# Binding a class I SAM-dependent methyltransferase from Rhizobium, one step at a time

Our target is a class I SAM-dependent methyltransferase from Rhizobium, possibly one domain of it.

Target sequence: MPSHRPSELPFENESFDLVVAYNVLMDVVDVPGALKEIRRGLRKEGTLFISIVHPLADLELLAETAPNAPSEPRATYFDRRRFETKIESRGLTMHFAGWAQPLEAYVGGLESAGFAITSLREPTADLTEGRDHMSRWSRFPLFLWLKARALAA

Starting binder: RRFRFVDEDSDEPYELDGRTLRNSIIAIRREGEGHYTFAIYPVSDDSLVAPVRRNFRLPDGERAAADASPEDIPELVELAA

Predicted complex (target, then binder):
């Protein structure tokens, strides 16, 4: 049997009402393929909920780690790139590793897989543990939440 | 805060924690009357692990009785409605 990747998840056809991909798609090499498999598993009009690290947060973290980098934000923003970072929230350390991609990559993948986006949210997060409640992530998005509806073919 | 479901097979409380939520693709089917089927597909190193299939119910059959938070499964189920 061939090994399965997230882009080749063995969902039963059209048997689920909701699929949740919570901060996991950044680990997936083939996001468009994974979205196609998710669509196959959802019933028509089923819901996909996605949470990812916000593409602007990725860009902001890149600027922080290389402040003298000579690139324009647009060029860096549109390049798919590997990242690894730690973000602290409420006394917890969240360790993120995966691929940074522009928003268009996720939206295009959703469109190609047969989804319509029905909701987009940019939740702020208090990442400080009693330190700086006016931290960057309280004034700049850290996460992006998308809700999408499975369209009929 | 974590979901407070009852696992239908074991009749034990179940809480879906943030680690499982963060590391998995979770597919949910509503069976009706506060009952759910979850297929939890771990995502690790590009390999798919066989899903764990779990059947859950809300305590005492009441959907609103759970002490669910916005990041918990009851909220996600409401998104499917």
């Amino acid at each position: 049997m061939p090994s399965h990747r997230p882009s080749e998840l063995p969902f039963e056809n059209e048997s689920f009402d909701l699929v949740v991909a919570y901060n996991v798609l950044m680990d997936v090499v083939d996001v468009p393929g994974a979205l196609k498999e998710i669509r196959r598993g959802l019933r028509k009009e089923g819901t996909l909920f996605i949470s990812i690290v916000h593409p602007l947060a990725d860009l902001e973290l890149l600027a922080e780690t290389a402040p003298n980098a000579p690139s324009e934000p647009r060029a860096t923003y549109f390049d798919r790139r590997r990242f690894e970072t730690k973000i602290e929230s409420r006394g917890l350390t969240m360790h993120f590793a995966g691929w940074a991609q522009p928003l268009e990559a996720y939206v295009g993948g959703l469109e190609s897989a047969g989804f319509a986006i029905t909701s987009l949210r940019e939740p702020t997060a208090d990442l400080t543990e009693g330190r700086d409640h006016m931290s960057r992530w309280s004034r700049f998005p850290l996460f992006l939440w998308l809700k999408a509806r499975a369209l009929a073919a | 805060r974590r979901f407070r479901f009852v696992d239908e097979d074991s009749d034990e409380p179940y809480e879906l924690d943030g680690r499982t939520l963060r590391n998995s693709i979770i597919a949910i089917r509503r069976e009706g009357e506060g009952h759910y089927t979850f297929a939890i597909y771990p995502v690790s190193d590009d390999s798919l692990v066989a899903p764990v299939r779990r059947n859950f119910r809300l305590p005492d059959g009441e959907r609103a009785a759970a002490d669910a938070s916005p990041e918990d499964i009851p909220e996600l189920v409401e998104l499917a409605a």

Everything I say about structure and binding is computed from models, and no experiment has yet tested any of it.

1. The parent sequence here is the starting binder, and step 1 makes four mutations: I26R, A27S, R53Y and V77A. On binder strand 3, I26 pairs backbone to backbone with target V20, and A27 rests against target F16. R53, on strand 5, has no steady partner, and V77, on helix 2, only grazes target L18. Predicted affinity falls sharply, and the parent sequence stays. The model no longer settles on a pose we can trust, so there are no new contacts to read. A charged arginine in the middle of a pairing strand is a plausible culprit, but four changes came together.

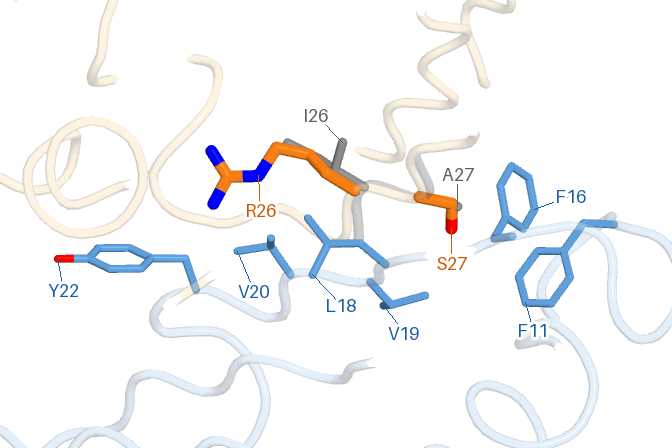
Close-up of I26R and A27S, with the old side chains in gray, the new ones in orange and target residues including F11, F16, V20 and Y22 in blue. Here and below, any dashes link polar atoms that lie close in one sampled model; the text follows the consensus of the predictions, so the two can differ.

2. Step 2 combines L21I and A27V. Binder L21 sits in a loop against target Y22, and A27 lies on target F16. Computed binding hardly moves, so neither mutation is kept. I21 still covers Y22, while V27 reaches F11, F16 and V19. But the binder shifts: R29 swaps F16 for target R43, and A39 loses F16. The larger side chain probably gains surface locally and costs some nearby.

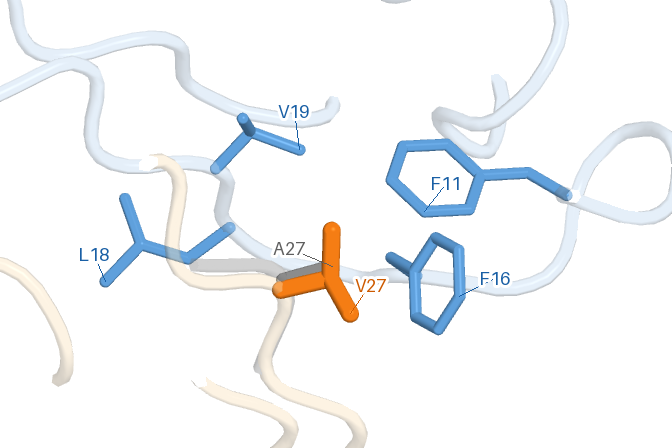
Close-up of A27V beside target residues F11, F16, L18 and V19.

3. Now I26D with A39V. We have met I26 and its backbone pairing with V20; A39, on neighboring strand 4, packs against target F16. This pair is a far poorer predicted binder, and the parent sequence stands. Again the model offers no dependable pose. Aspartate puts a charge where a greasy side chain was, which may disturb the strand, though A39V could share the blame.

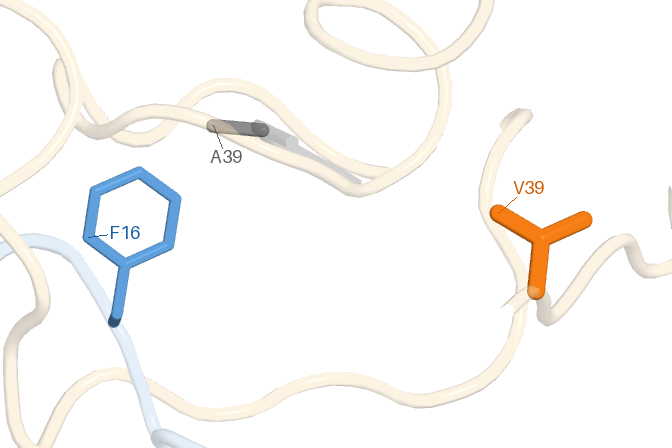
Close-up of A39V, laid onto the earlier design's pose, beside target F16.

4. Step 4 is R30F plus L48F. R30, on strand 3, uses its backbone to hydrogen-bond target D17. L48, in the loop after strand 4, touches target H4. In silico the result is a tie, and we carry nothing forward. F30 keeps the backbone bond and also leans on D17, while F48 leaves H4 for A34. One contact replaces another at position 48, which fits a flat result.

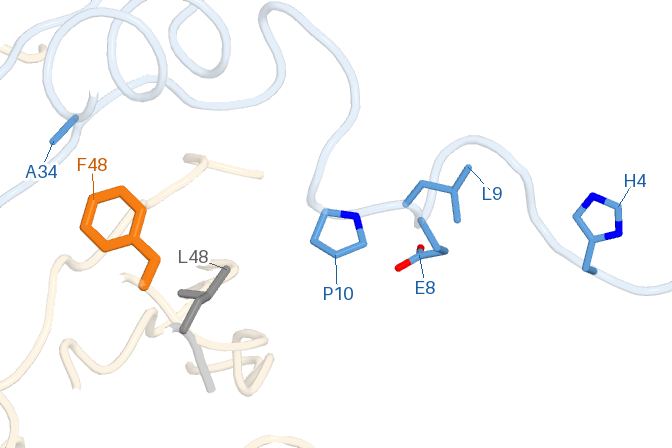
Close-up of L48F, with target residues H4, E8, L9, P10 and A34.

5. Next come R22Q and R53W. R22, in the loop before strand 3, makes only glancing contact with target residues Y22 to V24 and D27, and R53 still has no steady partner. This time predicted affinity rises, and both mutations enter the parent sequence. Q22 now packs on target Y22 and N23 and hydrogen-bonds to N23, while W53 lies against F16. The pose shifts too: L21 adds V20, and the side chain of D46 bonds to the backbone of V29. Tryptophan meeting phenylalanine is a sensible aromatic contact, but the two mutations aren't separated.

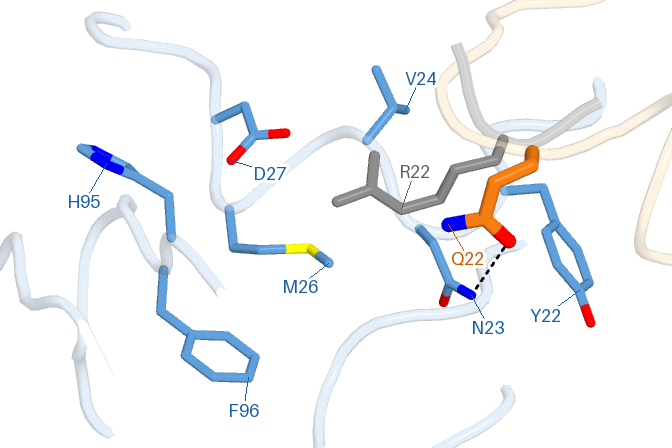
Close-up of R22Q, with target residues including Y22, N23, V24 and D27.

6. On that new parent sequence, step 6 makes L21F, R29N, L48E and P74R. L21 covers target V20 and Y22. R29, on strand 3, packs on F16 and bonds through its side chain to the backbone of S15. L48 now nestles among H4, R5, P6, L9 and P10, and P74, on helix 2, touches T47. Computed binding drops steeply, and all four are left behind. No reliable pose survives. Glutamate is a doubtful replacement for leucine beside P6, L9 and P10, yet we can't say which mutation does the damage.

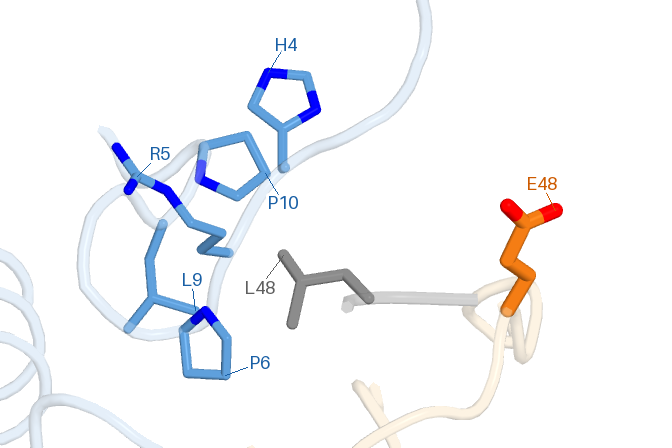
Close-up of L48E, laid onto the earlier design's pose, near target residues H4, R5, P6, L9 and P10.

7. Step 7 tries V6R, L48F, P74L and V77L. V6, on strand 1, has no steady target contact; L48 and P74 are as just described; V77 packs on target F49. The variant performs on par with the parent sequence, which therefore remains. F48 keeps all of leucine's neighbors, and L74 reaches L18, F49 and K147. Meanwhile L77 loses F49, W53 comes away from F16, and R29 drops its bond to S15. Gains and losses may simply offset each other.

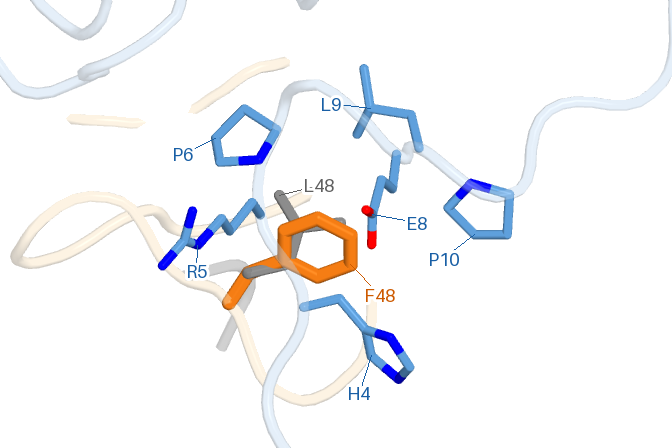
Close-up of L48F, with target residues H4, R5, P6, E8, L9 and P10.

8. Here the mutations are Q22F, I28T, R30H and D46F. Q22 bonds to target N23. I28, on strand 3, pairs with D17 and L18 and packs on L18. R30 holds D17 through its backbone, and D46, in the loop after strand 4, packs on V28 and V29 and bonds to the backbone of V29. The variant badly underperforms in silico, and nothing is adopted. Without a confident pose, the cause stays open; phenylalanine at 46 can't supply aspartate's side-chain hydrogen bond, which may be part of it.

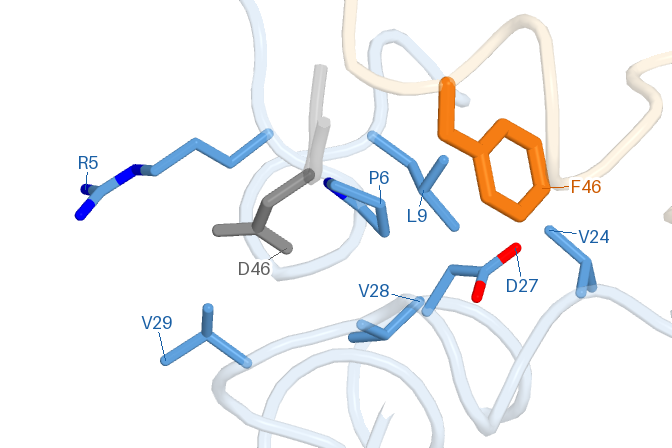
Close-up of D46F, laid onto the earlier design's pose, near target residues including V24, D27, V28 and V29.

9. Step 9 pairs I26A with D46R, at two positions we know: the backbone partner of V20, and the acid that bonds to V29. Computed binding goes down, and the parent sequence holds. A26 still pairs with V20, but R46 has no steady target contact. L21 also loses V20, and binder residues Q22 and N23 lose their hydrogen bonds to target N23. The lost aspartate contacts probably matter, though alanine's smaller side chain may too.

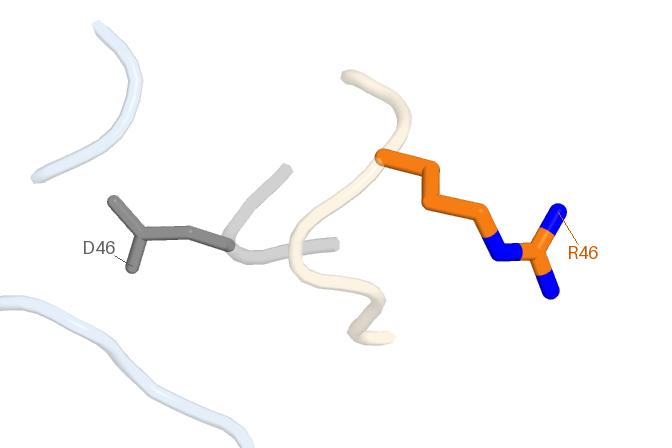
Close-up of D46R, with the old binder laid onto the new pose and no target residue close enough to be drawn.

10. Step 10 makes I26V, V43F, L48F and P74L. I26 pairs with V20; V43, on strand 4, packs on target P6 and V24; L48 sits among H4 to P10; P74 touches T47. The variant outperforms the parent sequence, so all four mutations are carried forward. V26 keeps the strand pairing. F43 spreads over V24, D27 and V28, F48 moves onto V24 and V28, and L74 covers L18, F49 and K147. Some bonds around target N23 disappear. Larger nonpolar side chains on a largely nonpolar surface seem the likeliest reason, as a group.

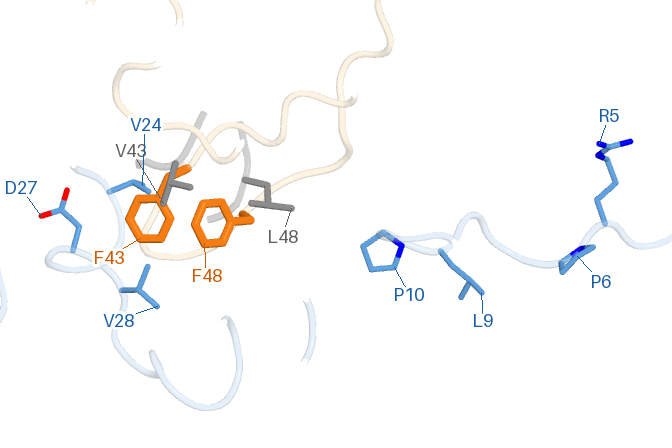
Close-up of V43F and L48F, with target residues including P6, L9, V24, D27 and V28.

11. With that parent sequence, we take L21F and I25F. L21 packs on V20 and Y22, and I25, on strand 3, packs on A21 and I38. Predicted affinity plunges, and both are dropped. That is puzzling, because F21 keeps its partners and F25 touches more: L9, A21, V24, L25 and I38. R29 does lose its bond to S15, and F48 moves off V28. The contacts don't really explain so large a fall; crowding is only a guess.

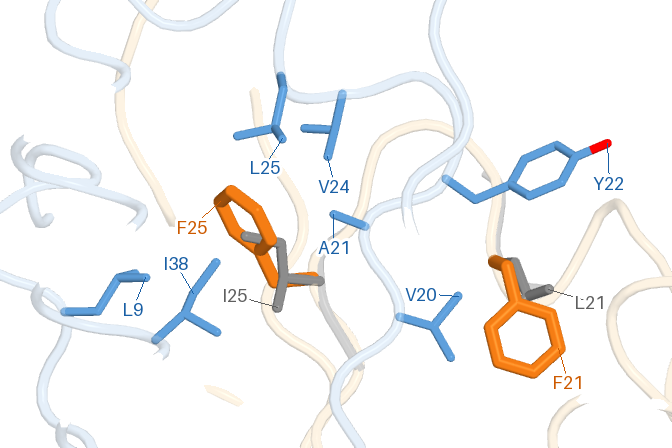
Close-up of L21F and I25F, with target residues including V20, A21, Y22, V24 and I38.

12. Step 12 brings P13I, V26L, P70A and E78G. P13, on strand 2, has no steady contact, V26 pairs with V20, and P70, on helix 2, brushes L18. E78, also on helix 2, packs on W145 and forms a salt bridge with K147. This is a much poorer predicted binder, and the parent sequence is unchanged. L26 keeps the pairing and adds packing on V20, and A70 touches L18 and T47. G78, though, has no side chain to bridge K147, a likely contributor to the loss.

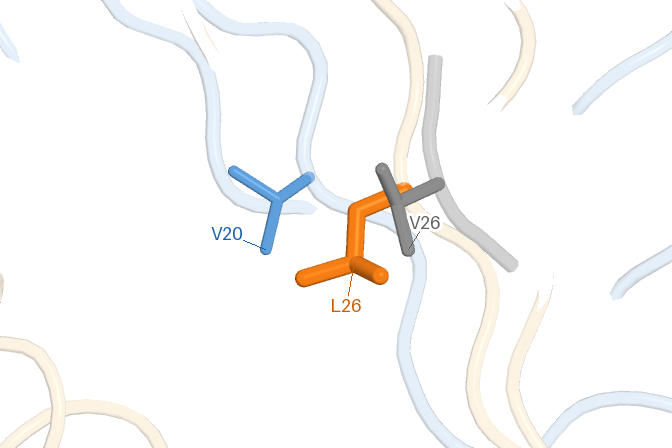
Close-up of V26L beside target V20.

13. Now L21Y and V26A, in the loop over V20 and Y22 and on the strand paired with V20. Computed binding falls a long way, and neither mutation stays. Y21 loses V20 and barely meets Y22, while A26 retains its backbone pairing. R29 also gives up S15. Tyrosine's polar hydroxyl may suit this greasy spot poorly, but V26A is not ruled out.

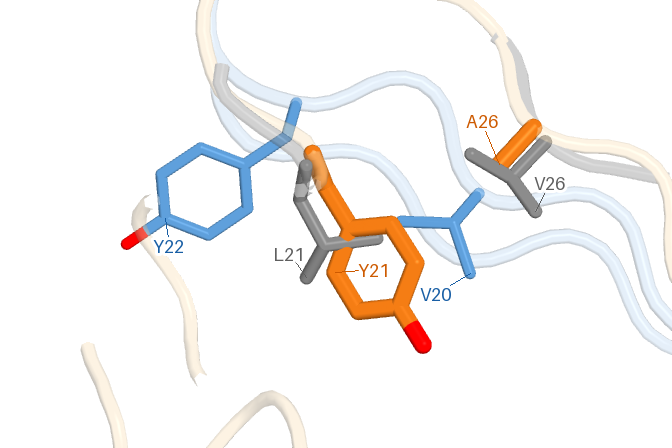
Close-up of L21Y and V26A, with target residues V20 and Y22.

14. Step 14 is L21W, S24F, I25V and F43M. L21 and I25 hold the nonpolar contacts we have seen, S24 at the start of strand 3 only skims V20 to V24, and F43 packs on V24, D27 and V28. In silico the variant does far worse, leaving the parent sequence in place. W21 loses Y22, V25 loses A21, and M43 loses D27, while F48 swings from V24 and V28 to E37 and I38. Several good fits loosen at once, so no single mutation can be blamed.

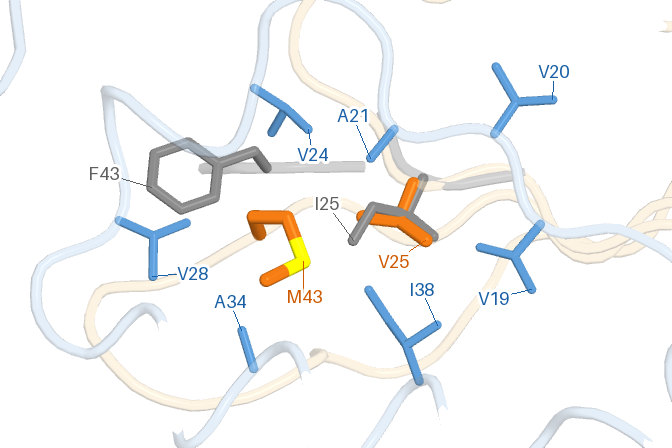
Close-up of I25V and F43M, with target residues including A21, V24, V28, A34 and I38.

15. Step 15 has R29M and E78W. R29 now forms a salt bridge with target E12, bonds to S15 and packs on S15 and F16; E78 packs on W145 and bridges K147. The variant is a poorer predicted binder, and both mutations are set aside. M29 still packs on S15 and F16, but W78 finds no steady partner. Both salt bridges are gone, and uncharged side chains can't replace them, which probably explains much of the drop.

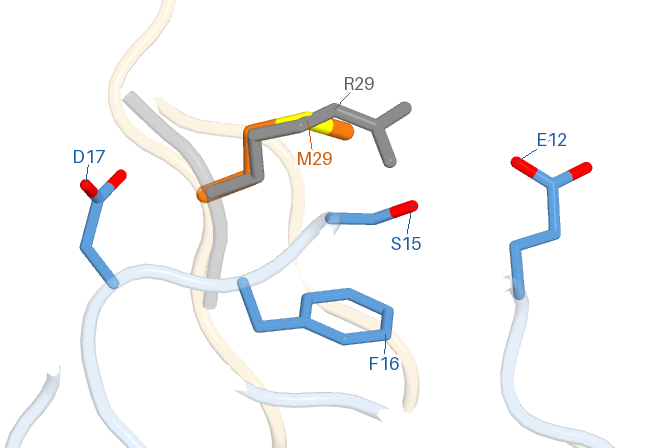
Close-up of R29M, with target residues E12, S15, F16 and D17.

16. Here we have R30N, Y41M, F43R and F48Y. R30 bonds to D17 through its backbone. Y41, on strand 4, packs on P10 and F11, and its side chain bonds to the backbone of P10. F43 and F48 cover V24 and V28, with F43 also on D27. Predicted affinity collapses, and the parent sequence survives. N30 keeps its backbone bond, R43 gains a salt bridge with D27, and Y48 adds backbone bonds to S3 and H4. But M41 can't make tyrosine's hydrogen bond, and R43 leaves V24 and V28. Those losses may outweigh the new polar contacts.

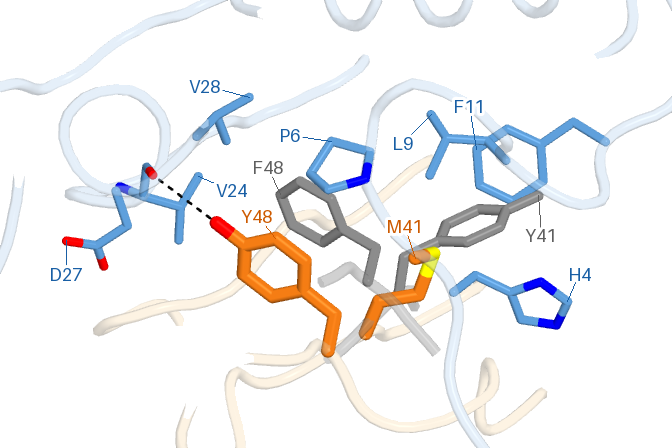
Close-up of Y41M and F48Y, with target residues including L9, F11, V24, D27 and V28.

17. Step 17 tests N23R, I28L, W53M and A81P. Binder N23 grazes V24 and D27, I28 pairs with D17 and L18, W53 lies on F16, and A81, at the chain's end, packs on Y22 and W145. Computed binding declines, and none of the four is retained. R23 gains a salt bridge with D27, and L28 keeps its contacts. M53, however, loses F16, and P81 only brushes Y22. Losing tryptophan's broad aromatic surface is a reasonable suspect, not a proven one.

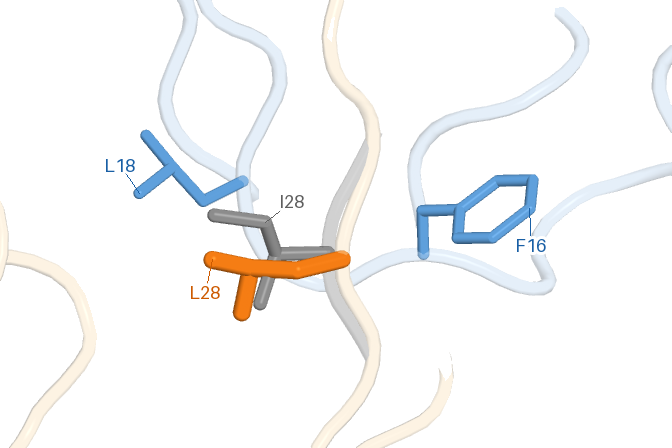
Close-up of I28L, with target residues F16 and L18.

So the best design overall is the parent sequence from step 10. It carries R22Q, I26V, V43F, L48F, R53W and P74L, and it is a far better predicted binder than the starting design.

Final binder: RRFRFVDEDSDEPYELDGRTLQNSIVAIRREGEGHYTFAIYPFSDDSFVAPVWRNFRLPDGERAAADASPEDILELVELAA

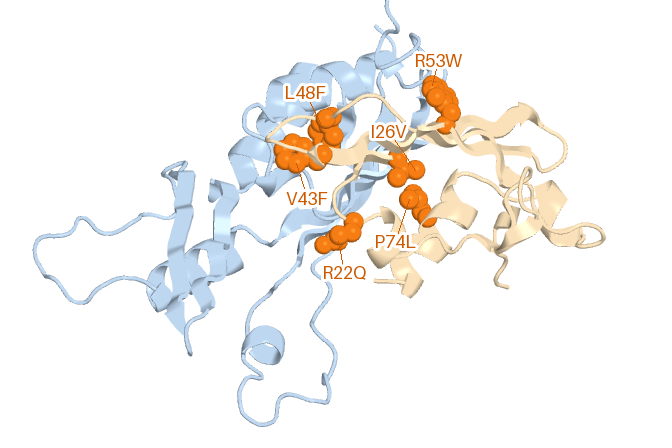
The whole final complex, with the target in pale blue, the binder in pale orange and the side chains that differ from the start as orange spheres.

What does this target want from a binder, as far as the predictions go? They favor a strand 3 that pairs with target D17, L18 and V20. Position 26 does best with valine or isoleucine; variants with arginine, aspartate, leucine or alanine all fall, always alongside other mutations. Position 28 keeps isoleucine. Nearby, leucine at 21 and isoleucine at 25 fit the nonpolar surface, and every variant with an aromatic at 21 does far worse.

Around V24 and V28, the predictions favor phenylalanine at 43 and 48, though phenylalanine at 48 gives no gain in two earlier combinations. Tryptophan at 53 suits F16, tyrosine at 41 suits P10 and F11, and leucine at 74 suits L18 and F49, again with its benefit seen only in company.

Charge belongs at the edges: arginine at 29 facing E12, and glutamate at 78 facing K147. Avoid giving those up, avoid charges at 26, and don't trust added contacts alone, since step 11 gains several and still falls. Most mutations came in groups, so treat these as leads to test one at a time.